User: The target is a secretion system C-terminal sorting domain-containing protein from Ignavibacteriales, possibly just one domain of it.

Target sequence: MVTQLTSGIAVFAYAGSSGVNVYFDREDWVTDVTSEIQVVEDYSLEQNYPNPFNPSTKIRWQSPVSSHQTLKIYDVLGNEVATLVDEYREAGRYELEFNASNLSSGVYIYKLQAGDYVSSKKMILIK

Starting minibinder, 79 residues: LRKLLEKVFKKYGKNPIIGADIMKRIAKRRVKNEKIKKKAHNIFLKAKDALMRAKRKGASKKEMNKIMKKYYDEVLKLL

Folding the sequences together gives this model.
Amino acid sequence: MVTQLTSGIAVFAYAGSSGVNVYFDREDWVTDVTSEIQVVEDYSLEQNYPNPFNPSTKIRWQSPVSSHQTLKIYDVLGNEVATLVDEYREAGRYELEFNASNLSSGVYIYKLQAGDYVSSKKMILIK
Amino acid sequence: LRKLLEKVFKKYGKNPIIGADIMKRIAKRRVKNEKIKKKAHNIFLKAKDALMRAKRKGASKKEMNKIMKKYYDEVLKLL
Repeated sequence: MVTQLTSGIAVFAYAGSSGVNVYFDREDWVTDVTSEIQVVEDYSLEQNYPNPFNPSTKIRWQSPVSSHQTLKIYDVLGNEVATLVDEYREAGRYELEFNASNLSSGVYIYKLQAGDYVSSKKMILIK
Repeated sequence: LRKLLEKVFKKYGKNPIIGADIMKRIAKRRVKNEKIKKKAHNIFLKAKDALMRAKRKGASKKEMNKIMKKYYDEVLKLL
């Protein structure tokens, strides 16, 4: 039973390792811990997908340290047009769907702040 | 519990802000006594804050690990 776990089950096929988790291949202590908490090692803000989008897109990010997080949408003039996240969140990987049915076509900026980490990216709405 | 925290402390000796956060989240989930849980959580919160301040001031990894060790030892006394 190989690493058929390409389907998302966290089992590994290397000799002498603990197997069997519903998580992907990990170090021994991590398999026990990650059933209860997510461990990520870097901040990131991903490019939204789809992009361009109409009228919905997914935004993904991750934070290795628990903190207050904000995810805000701005137009090209710098006006805030939406706040999607504004709350404390544990370290982990996150995804949300943004629906822009109430916005006009154009370029928008989404900005993540998580503790001291700040990152932004552009997205293109084409209705 | 102590063995798990020790593994995290050792694994993240070079990234103690992440280690402190992981240990904080572990303590929240694994410590059964609510008073001890709150104390451990708060100590790791203080550790994280102190480590972040030290990092902003340019502290070395050795200095950062020394800071983390202080708070880690404090939590172990509770457990």

What is the site like?

Reply: It mixes acidic and nonpolar side chains. The target's Trp29, Asp32, Val33 and Glu36 are helical, Tyr88 lies in a strand, and loops supply Ile37 to Val39, Glu41, Pro64 to Ser66, Glu90, Ala91 and Asp116. All structures and binding effects here are model predictions, not experimental findings. Each candidate mutates the template, the best binder so far, and is compared with it.

User: In binder helix 2, Arg30 forms a salt bridge with the target's Glu36. What does arginine 30 to histidine do?

Reply: Predicted binding is greatly reduced, and the binder has no reliable placement. Histidine is shorter and mostly uncharged, so it probably cannot keep the bridge.

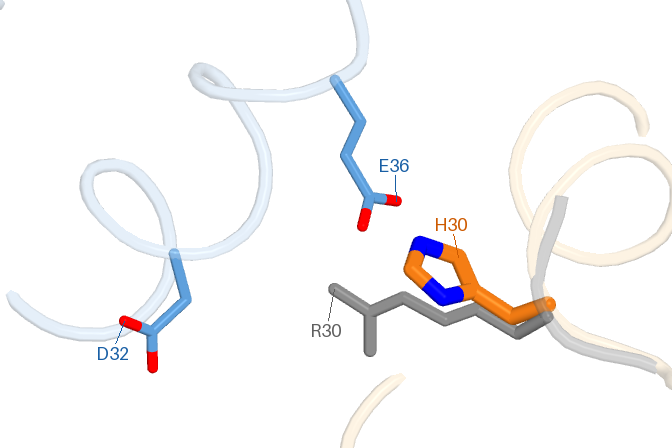
Arginine 30 to histidine, overlaid on the earlier pose near Asp32 and Glu36, with the old side chain gray, the new one orange and target residues blue. In every panel, a dashed line is a polar contact in that particular model; the text follows the consensus of the predictions, so the two can differ.

User: What about leucine 4 to asparagine with arginine 56 to glutamate? Leu4, in helix 1, rests on the target's Val33, and Arg56, in helix 3, pairs with its Asp116.

Reply: That is a large predicted loss, with an uncertain pose. Burying a polar group or placing acid against acid could each be responsible.

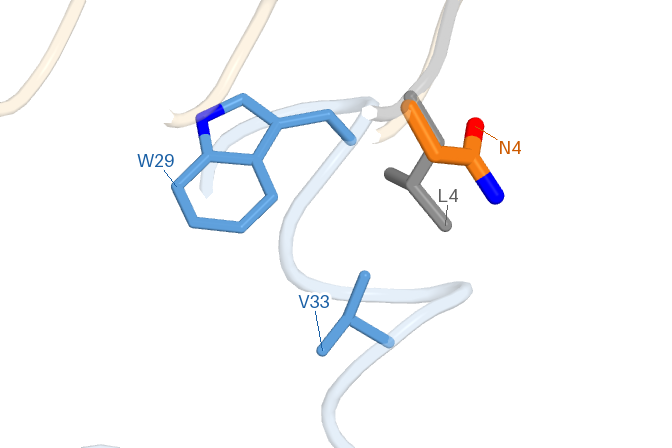
Leucine 4 to asparagine, overlaid on the earlier pose near the target's Trp29 and Val33.

User: Ile17, in helix 2, lies against the target's Val65. How does isoleucine 17 to proline fare?

Reply: It is predicted to destabilize the complex severely, leaving no dependable pose. Proline may distort the helix and weaken the nonpolar contact.

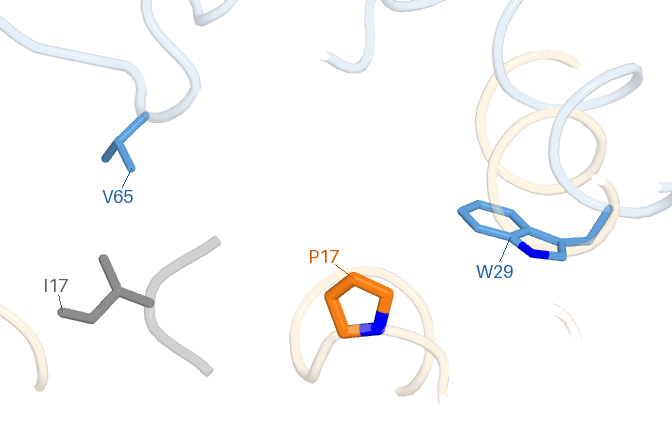
Isoleucine 17 to proline, overlaid on the earlier pose near the target's Trp29 and Val65.

User: And leucine 4 to isoleucine, at the contact with the target's Val33?

Reply: Predicted binding is improved, and this becomes the template. Ile4 only grazes the target's Asp32 and Val33, while the binder's Tyr12 gains packing against the target's Glu41. Any benefit may be indirect.

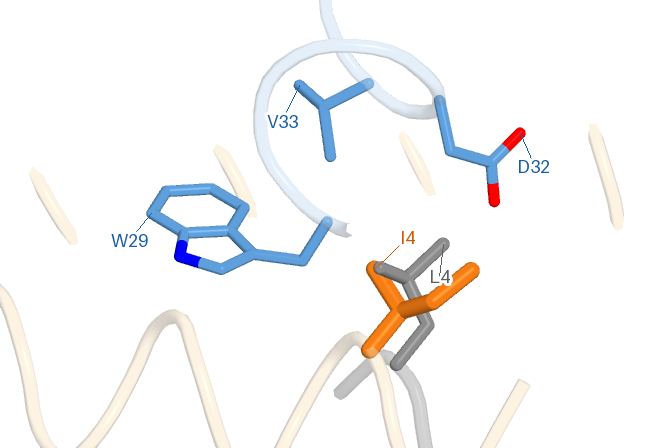
Leucine 4 to isoleucine beside the target's Trp29, Asp32 and Val33.

User: Ile18, in helix 2, leans on the target's Pro64, and Arg30 now bridges its Asp32 and Glu36. What follows from isoleucine 18 to glutamate with arginine 30 to asparagine?

Reply: The pair is expected to hurt badly, and no clear pose emerges. Adding an acid and removing a positive charge both seem ill suited to this acidic surface, though their effects cannot be separated.

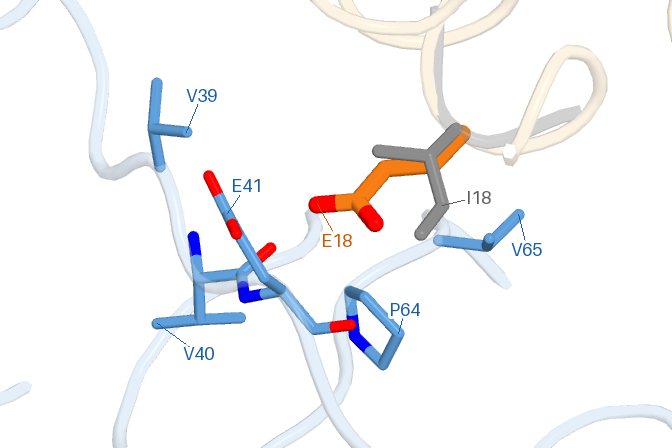
Isoleucine 18 to glutamate, overlaid on the earlier pose near the target's Glu41, Pro64 and Val65.

User: Suppose isoleucine 18 to leucine comes with arginine 56 to tyrosine, changing the contacts with the target's Pro64 and Asp116?

Reply: Predicted binding is sharply reduced, with the placement unresolved. Tyrosine cannot form a salt bridge, but leucine's different branching could also matter.

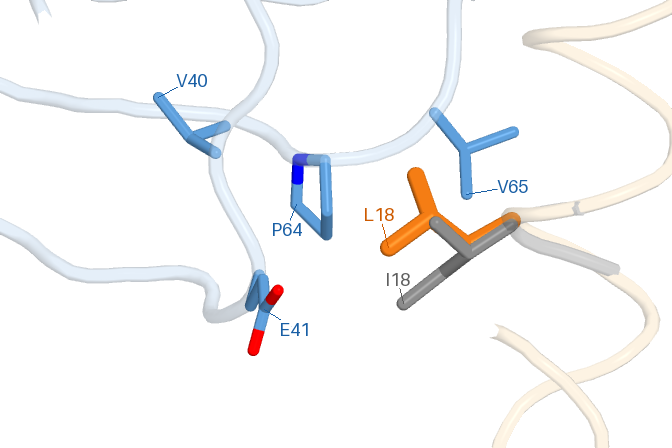
Isoleucine 18 to leucine, overlaid on the earlier pose near the target's Glu41, Pro64 and Val65.

User: How about isoleucine 17 to threonine with arginine 29 to valine? Ile17 meets the target's Val65. Arg29, in helix 2, lies along its Glu36 and Ile37, hydrogen bonds to the Glu36 backbone and pairs with Glu90.

Reply: A large predicted loss follows, without a trustworthy pose. Valine cannot make arginine's polar bonds, and threonine is less hydrophobic than isoleucine, so either may contribute.

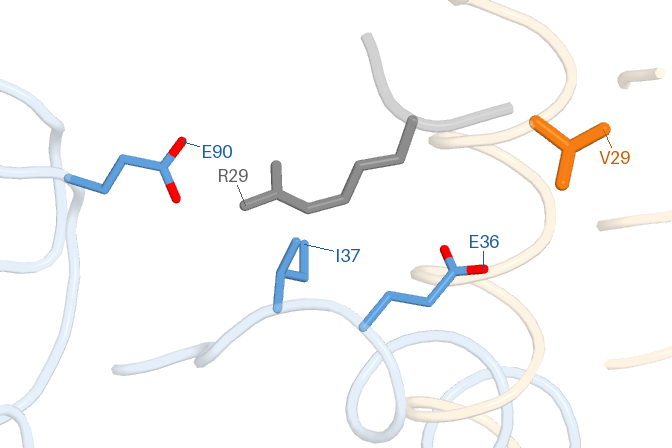
Arginine 29 to valine, overlaid on the earlier pose near the target's Glu36, Ile37 and Glu90.

User: What does arginine 30 to glutamine do where it bridges the target's Asp32 and Glu36?

Reply: It is predicted to destabilize the complex greatly. Gln30 settles against the target's Val33. The binder's Ile18 gains contact with the target's Glu41, and its Arg25 pairs with the target's Glu90, but these apparently cannot offset the missing bridges.

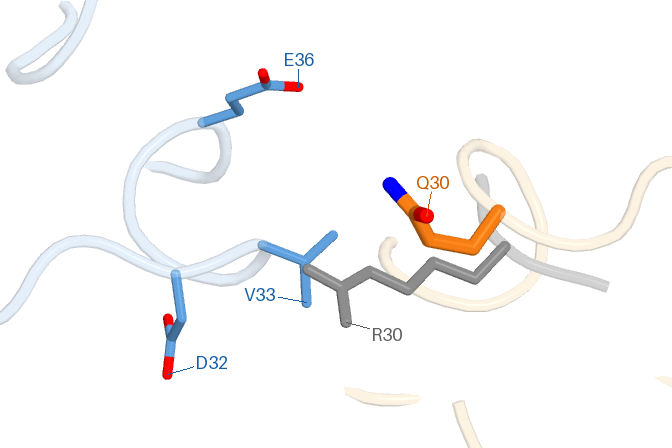
Arginine 30 to glutamine beside the target's Asp32, Val33 and Glu36.

User: Arg25, in helix 2, touches the target's Ile37 and Glu90 and hydrogen bonds to its Gln38 backbone. What about arginine 25 to tyrosine?

Reply: That is expected to hurt considerably, and the pose becomes uncertain. A rigid ring probably cannot copy arginine's combination of flexible packing and hydrogen bonding.

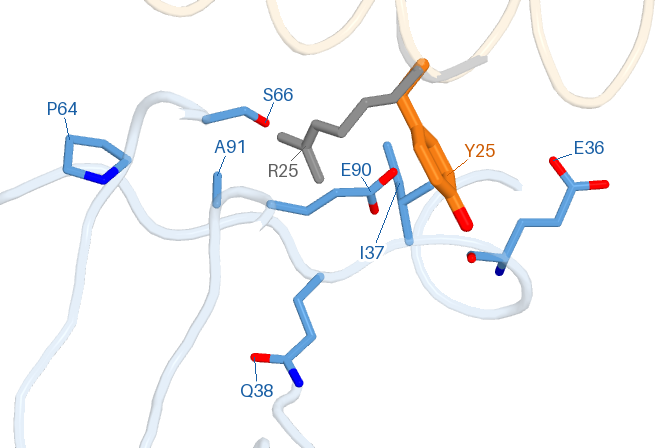
Arginine 25 to tyrosine, overlaid on the earlier pose near the target's Ile37, Gln38 and Glu90.

User: And arginine 30 to histidine on this template, where arginine engages the target's Asp32 and Glu36?

Reply: Predicted binding is greatly reduced. His30 hydrogen bonds to Glu36, probably a poor substitute for the bridges. The binder's Ile4 gains packing on the target's Val33, but its Val8, Tyr12 and Arg29 lose contacts.

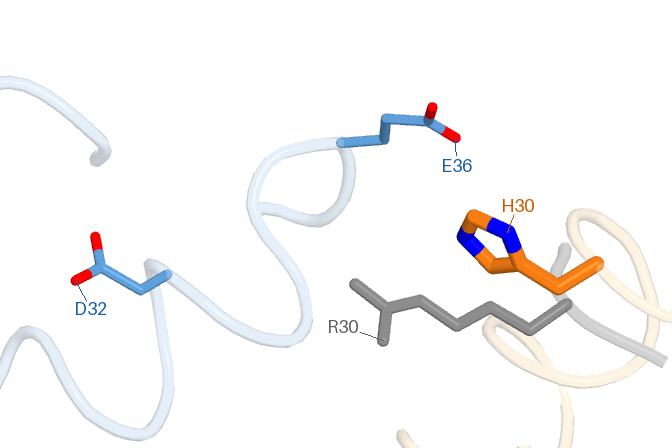
Arginine 30 to histidine beside the target's Asp32 and Glu36.

User: Lys11, in helix 1, rests on the target's Trp29, and Lys24, in helix 2, brushes its Tyr88. What of lysine 11 to asparagine with lysine 24 to methionine?

Reply: Together they give a predicted gain, and both enter the template. Asn11 only skims Trp29, as Met24 does the target's Ser66 and Tyr88. The binder's Arg25 now reaches the target's Ala91, and its Lys28 pairs with the target's Glu90. That may explain the gain, though neither mutation can be credited alone.

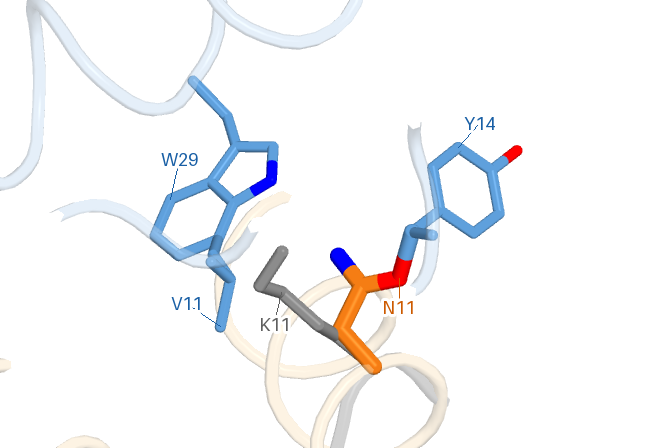
Lysine 11 to asparagine near the target's Val11, Tyr14 and Trp29, with the old binder overlaid on the new pose.

User: Ile4 lightly touches the target's Asp32 and Val33. What happens on reverting isoleucine 4 to leucine?

Reply: Predicted binding is essentially unchanged, so Ile4 stays. Leucine packs against the target's Trp29, Asp32 and Val33 without evident benefit. Isoleucine's earlier advantage may depend on the surrounding sequence.

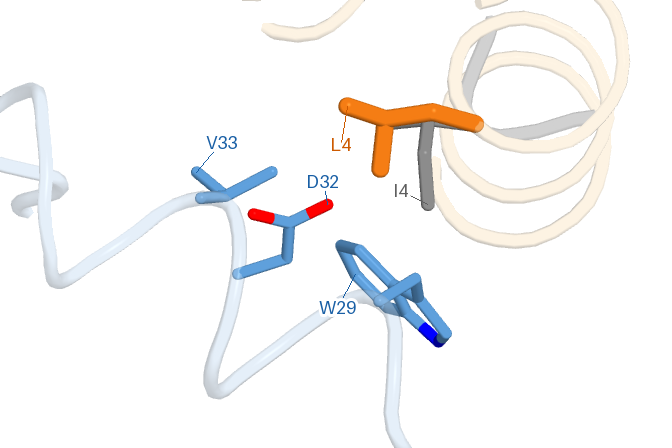
Isoleucine 4 to leucine beside the target's Trp29, Asp32 and Val33.

User: What about lysine 7 to glutamate with tyrosine 12 to glutamate? Lys7, in helix 1, lies on the target's Trp29, and Tyr12, in a loop, hydrogen bonds to its Glu41.

Reply: They are predicted to destabilize the complex strongly, and no convincing pose remains. Repulsion from Glu41 is plausible, as is poorer packing on Trp29.

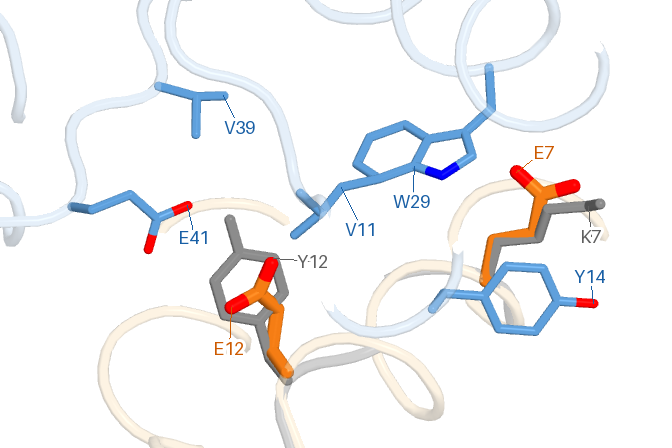
Tyrosine 12 to glutamate and lysine 7 to glutamate, overlaid on the earlier pose near the target's Trp29, Val39 and Glu41.

User: How does isoleucine 18 to valine fare against the target's Pro64?

Reply: Predicted binding is about the same, and the template keeps Ile18. Valine still meets Pro64, suggesting that the smaller branched side chain suffices.

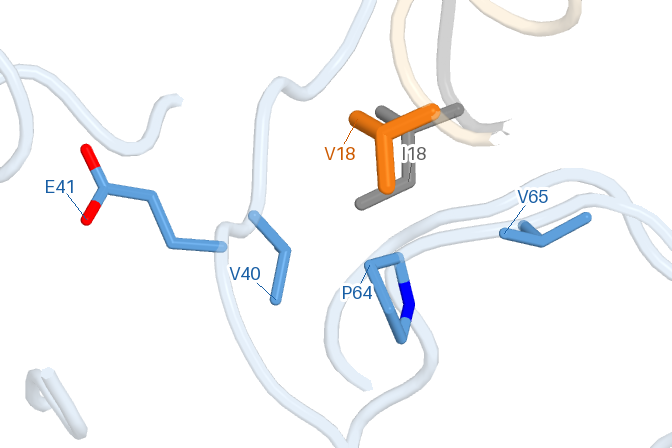
Isoleucine 18 to valine beside the target's Glu41, Pro64 and Val65.

User: Arg30 now packs along the target's Glu36 besides bridging it and Asp32. What does arginine 30 to histidine do here?

Reply: It brings another large predicted loss. His30 makes just a hydrogen bond to Glu36, and the binder's Arg25 loses the target's Ala91. Reach and charge again seem to be lacking.

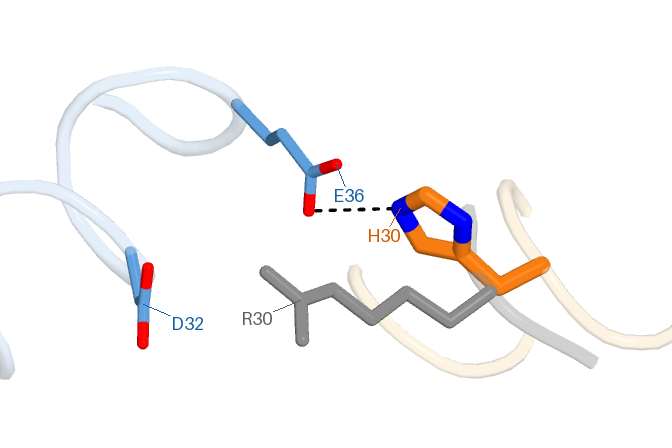
Arginine 30 to histidine beside the target's Asp32 and Glu36.

User: And arginine 25 to isoleucine with isoleucine 26 to leucine? Arg25 contacts the target's Ile37, Gln38 backbone, Glu90 and Ala91, while neighboring Ile26 sits on its Val33.

Reply: Predicted binding is much reduced, with no reliable pose. Losing arginine's hydrogen bond and reach is a likely cause, but Leu26 may share the blame.

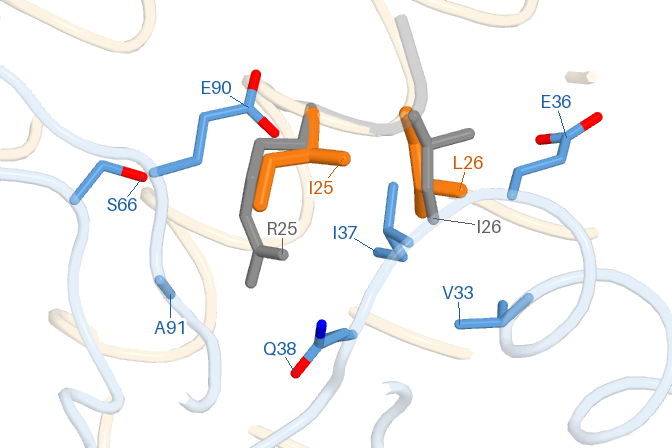
Arginine 25 to isoleucine and isoleucine 26 to leucine, overlaid on the earlier pose near the target's Val33, Ile37, Gln38 and Glu90.

User: Arg53, in helix 3, has no persistent contact with the target. What about arginine 53 to lysine?

Reply: It is expected to help, and it joins the template. Lys53 has no lasting contact either, and the binder's Arg29 stops packing on the target's Glu36. The contacts do not explain this gain.

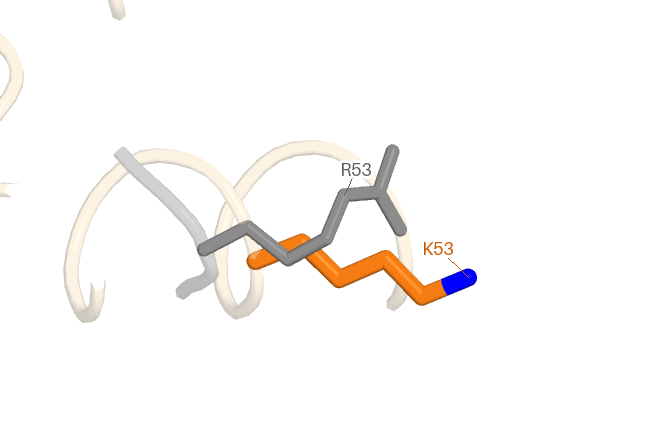
Arginine 53 to lysine, with no target residue close enough to draw.

User: What does arginine 30 to lysine do to the grip on the target's Asp32 and Glu36?

Reply: Predicted binding is reduced, though less than with the other replacements here. Lys30 holds no stable contact, and the binder's Asn11, Ile22 and Arg25 lose packing on the target's Trp29, Ile37 and Ala91, respectively. Charge alone seems insufficient without arginine's broad guanidinium group.

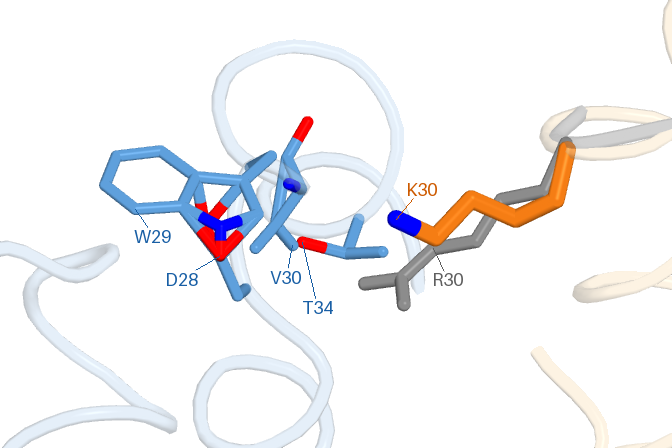
Arginine 30 to lysine near the target's Asp28, Trp29, Val30 and Thr34, with the old binder overlaid on the new pose.

User: Lys28, in helix 2, pairs with the target's Glu90. What about lysine 28 to glutamine?

Reply: Predicted binding is effectively unchanged, and Lys28 stays. Gln28 makes no regular contact, so that bridge looks dispensable, perhaps because the binder's Arg29 also pairs with Glu90.

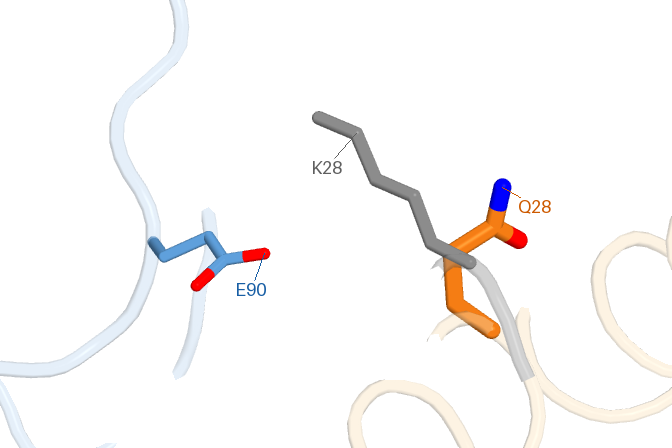
Lysine 28 to glutamine beside the target's Glu90.

User: Which design is best overall, and what does this target want?

Reply: The best carries leucine 4 to isoleucine, lysine 11 to asparagine, lysine 24 to methionine and arginine 53 to lysine. Its predicted binding is greatly improved over the start, and its interface is confidently modelled.

Final sequence: LRKILEKVFKNYGKNPIIGADIMMRIAKRRVKNEKIKKKAHNIFLKAKDALMKAKRKGASKKEMNKIMKKYYDEVLKLL

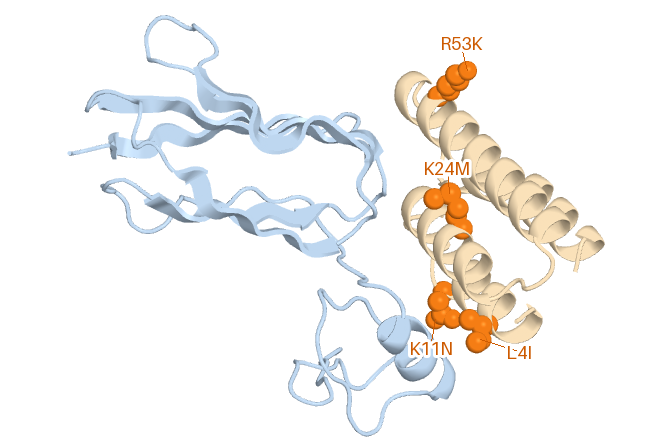
The final complex, with the target pale blue, the binder pale orange and side chains that differ from the start as orange spheres.

The predictions favor an interface centered on binder helix 2. The clearest preferences are Arg30, facing the target's Asp32 and Glu36, and Arg25, reaching its Ile37, Gln38 backbone, Glu90 and Ala91. The binder's Arg29 and Arg56, which pair with the target's Glu90 and Asp116, and its Tyr12, which bonds to the target's Glu41, also look worth keeping, though each changes only alongside another mutation.

Nonpolar side chains suit the patches between charges: isoleucine at binder position 17 for the target's Val65, isoleucine or valine at 18 for its Pro64, and isoleucine or leucine at 4 near its Val33. The binder's Asp21 hydrogen bonds to the target's Ser66 and its Ile22 covers the target's Ile37 and Val39, but neither is varied. The predictions argue against proline at binder position 17, against replacing Arg25 or Arg30, and, more tentatively, against new acids facing this already acidic site.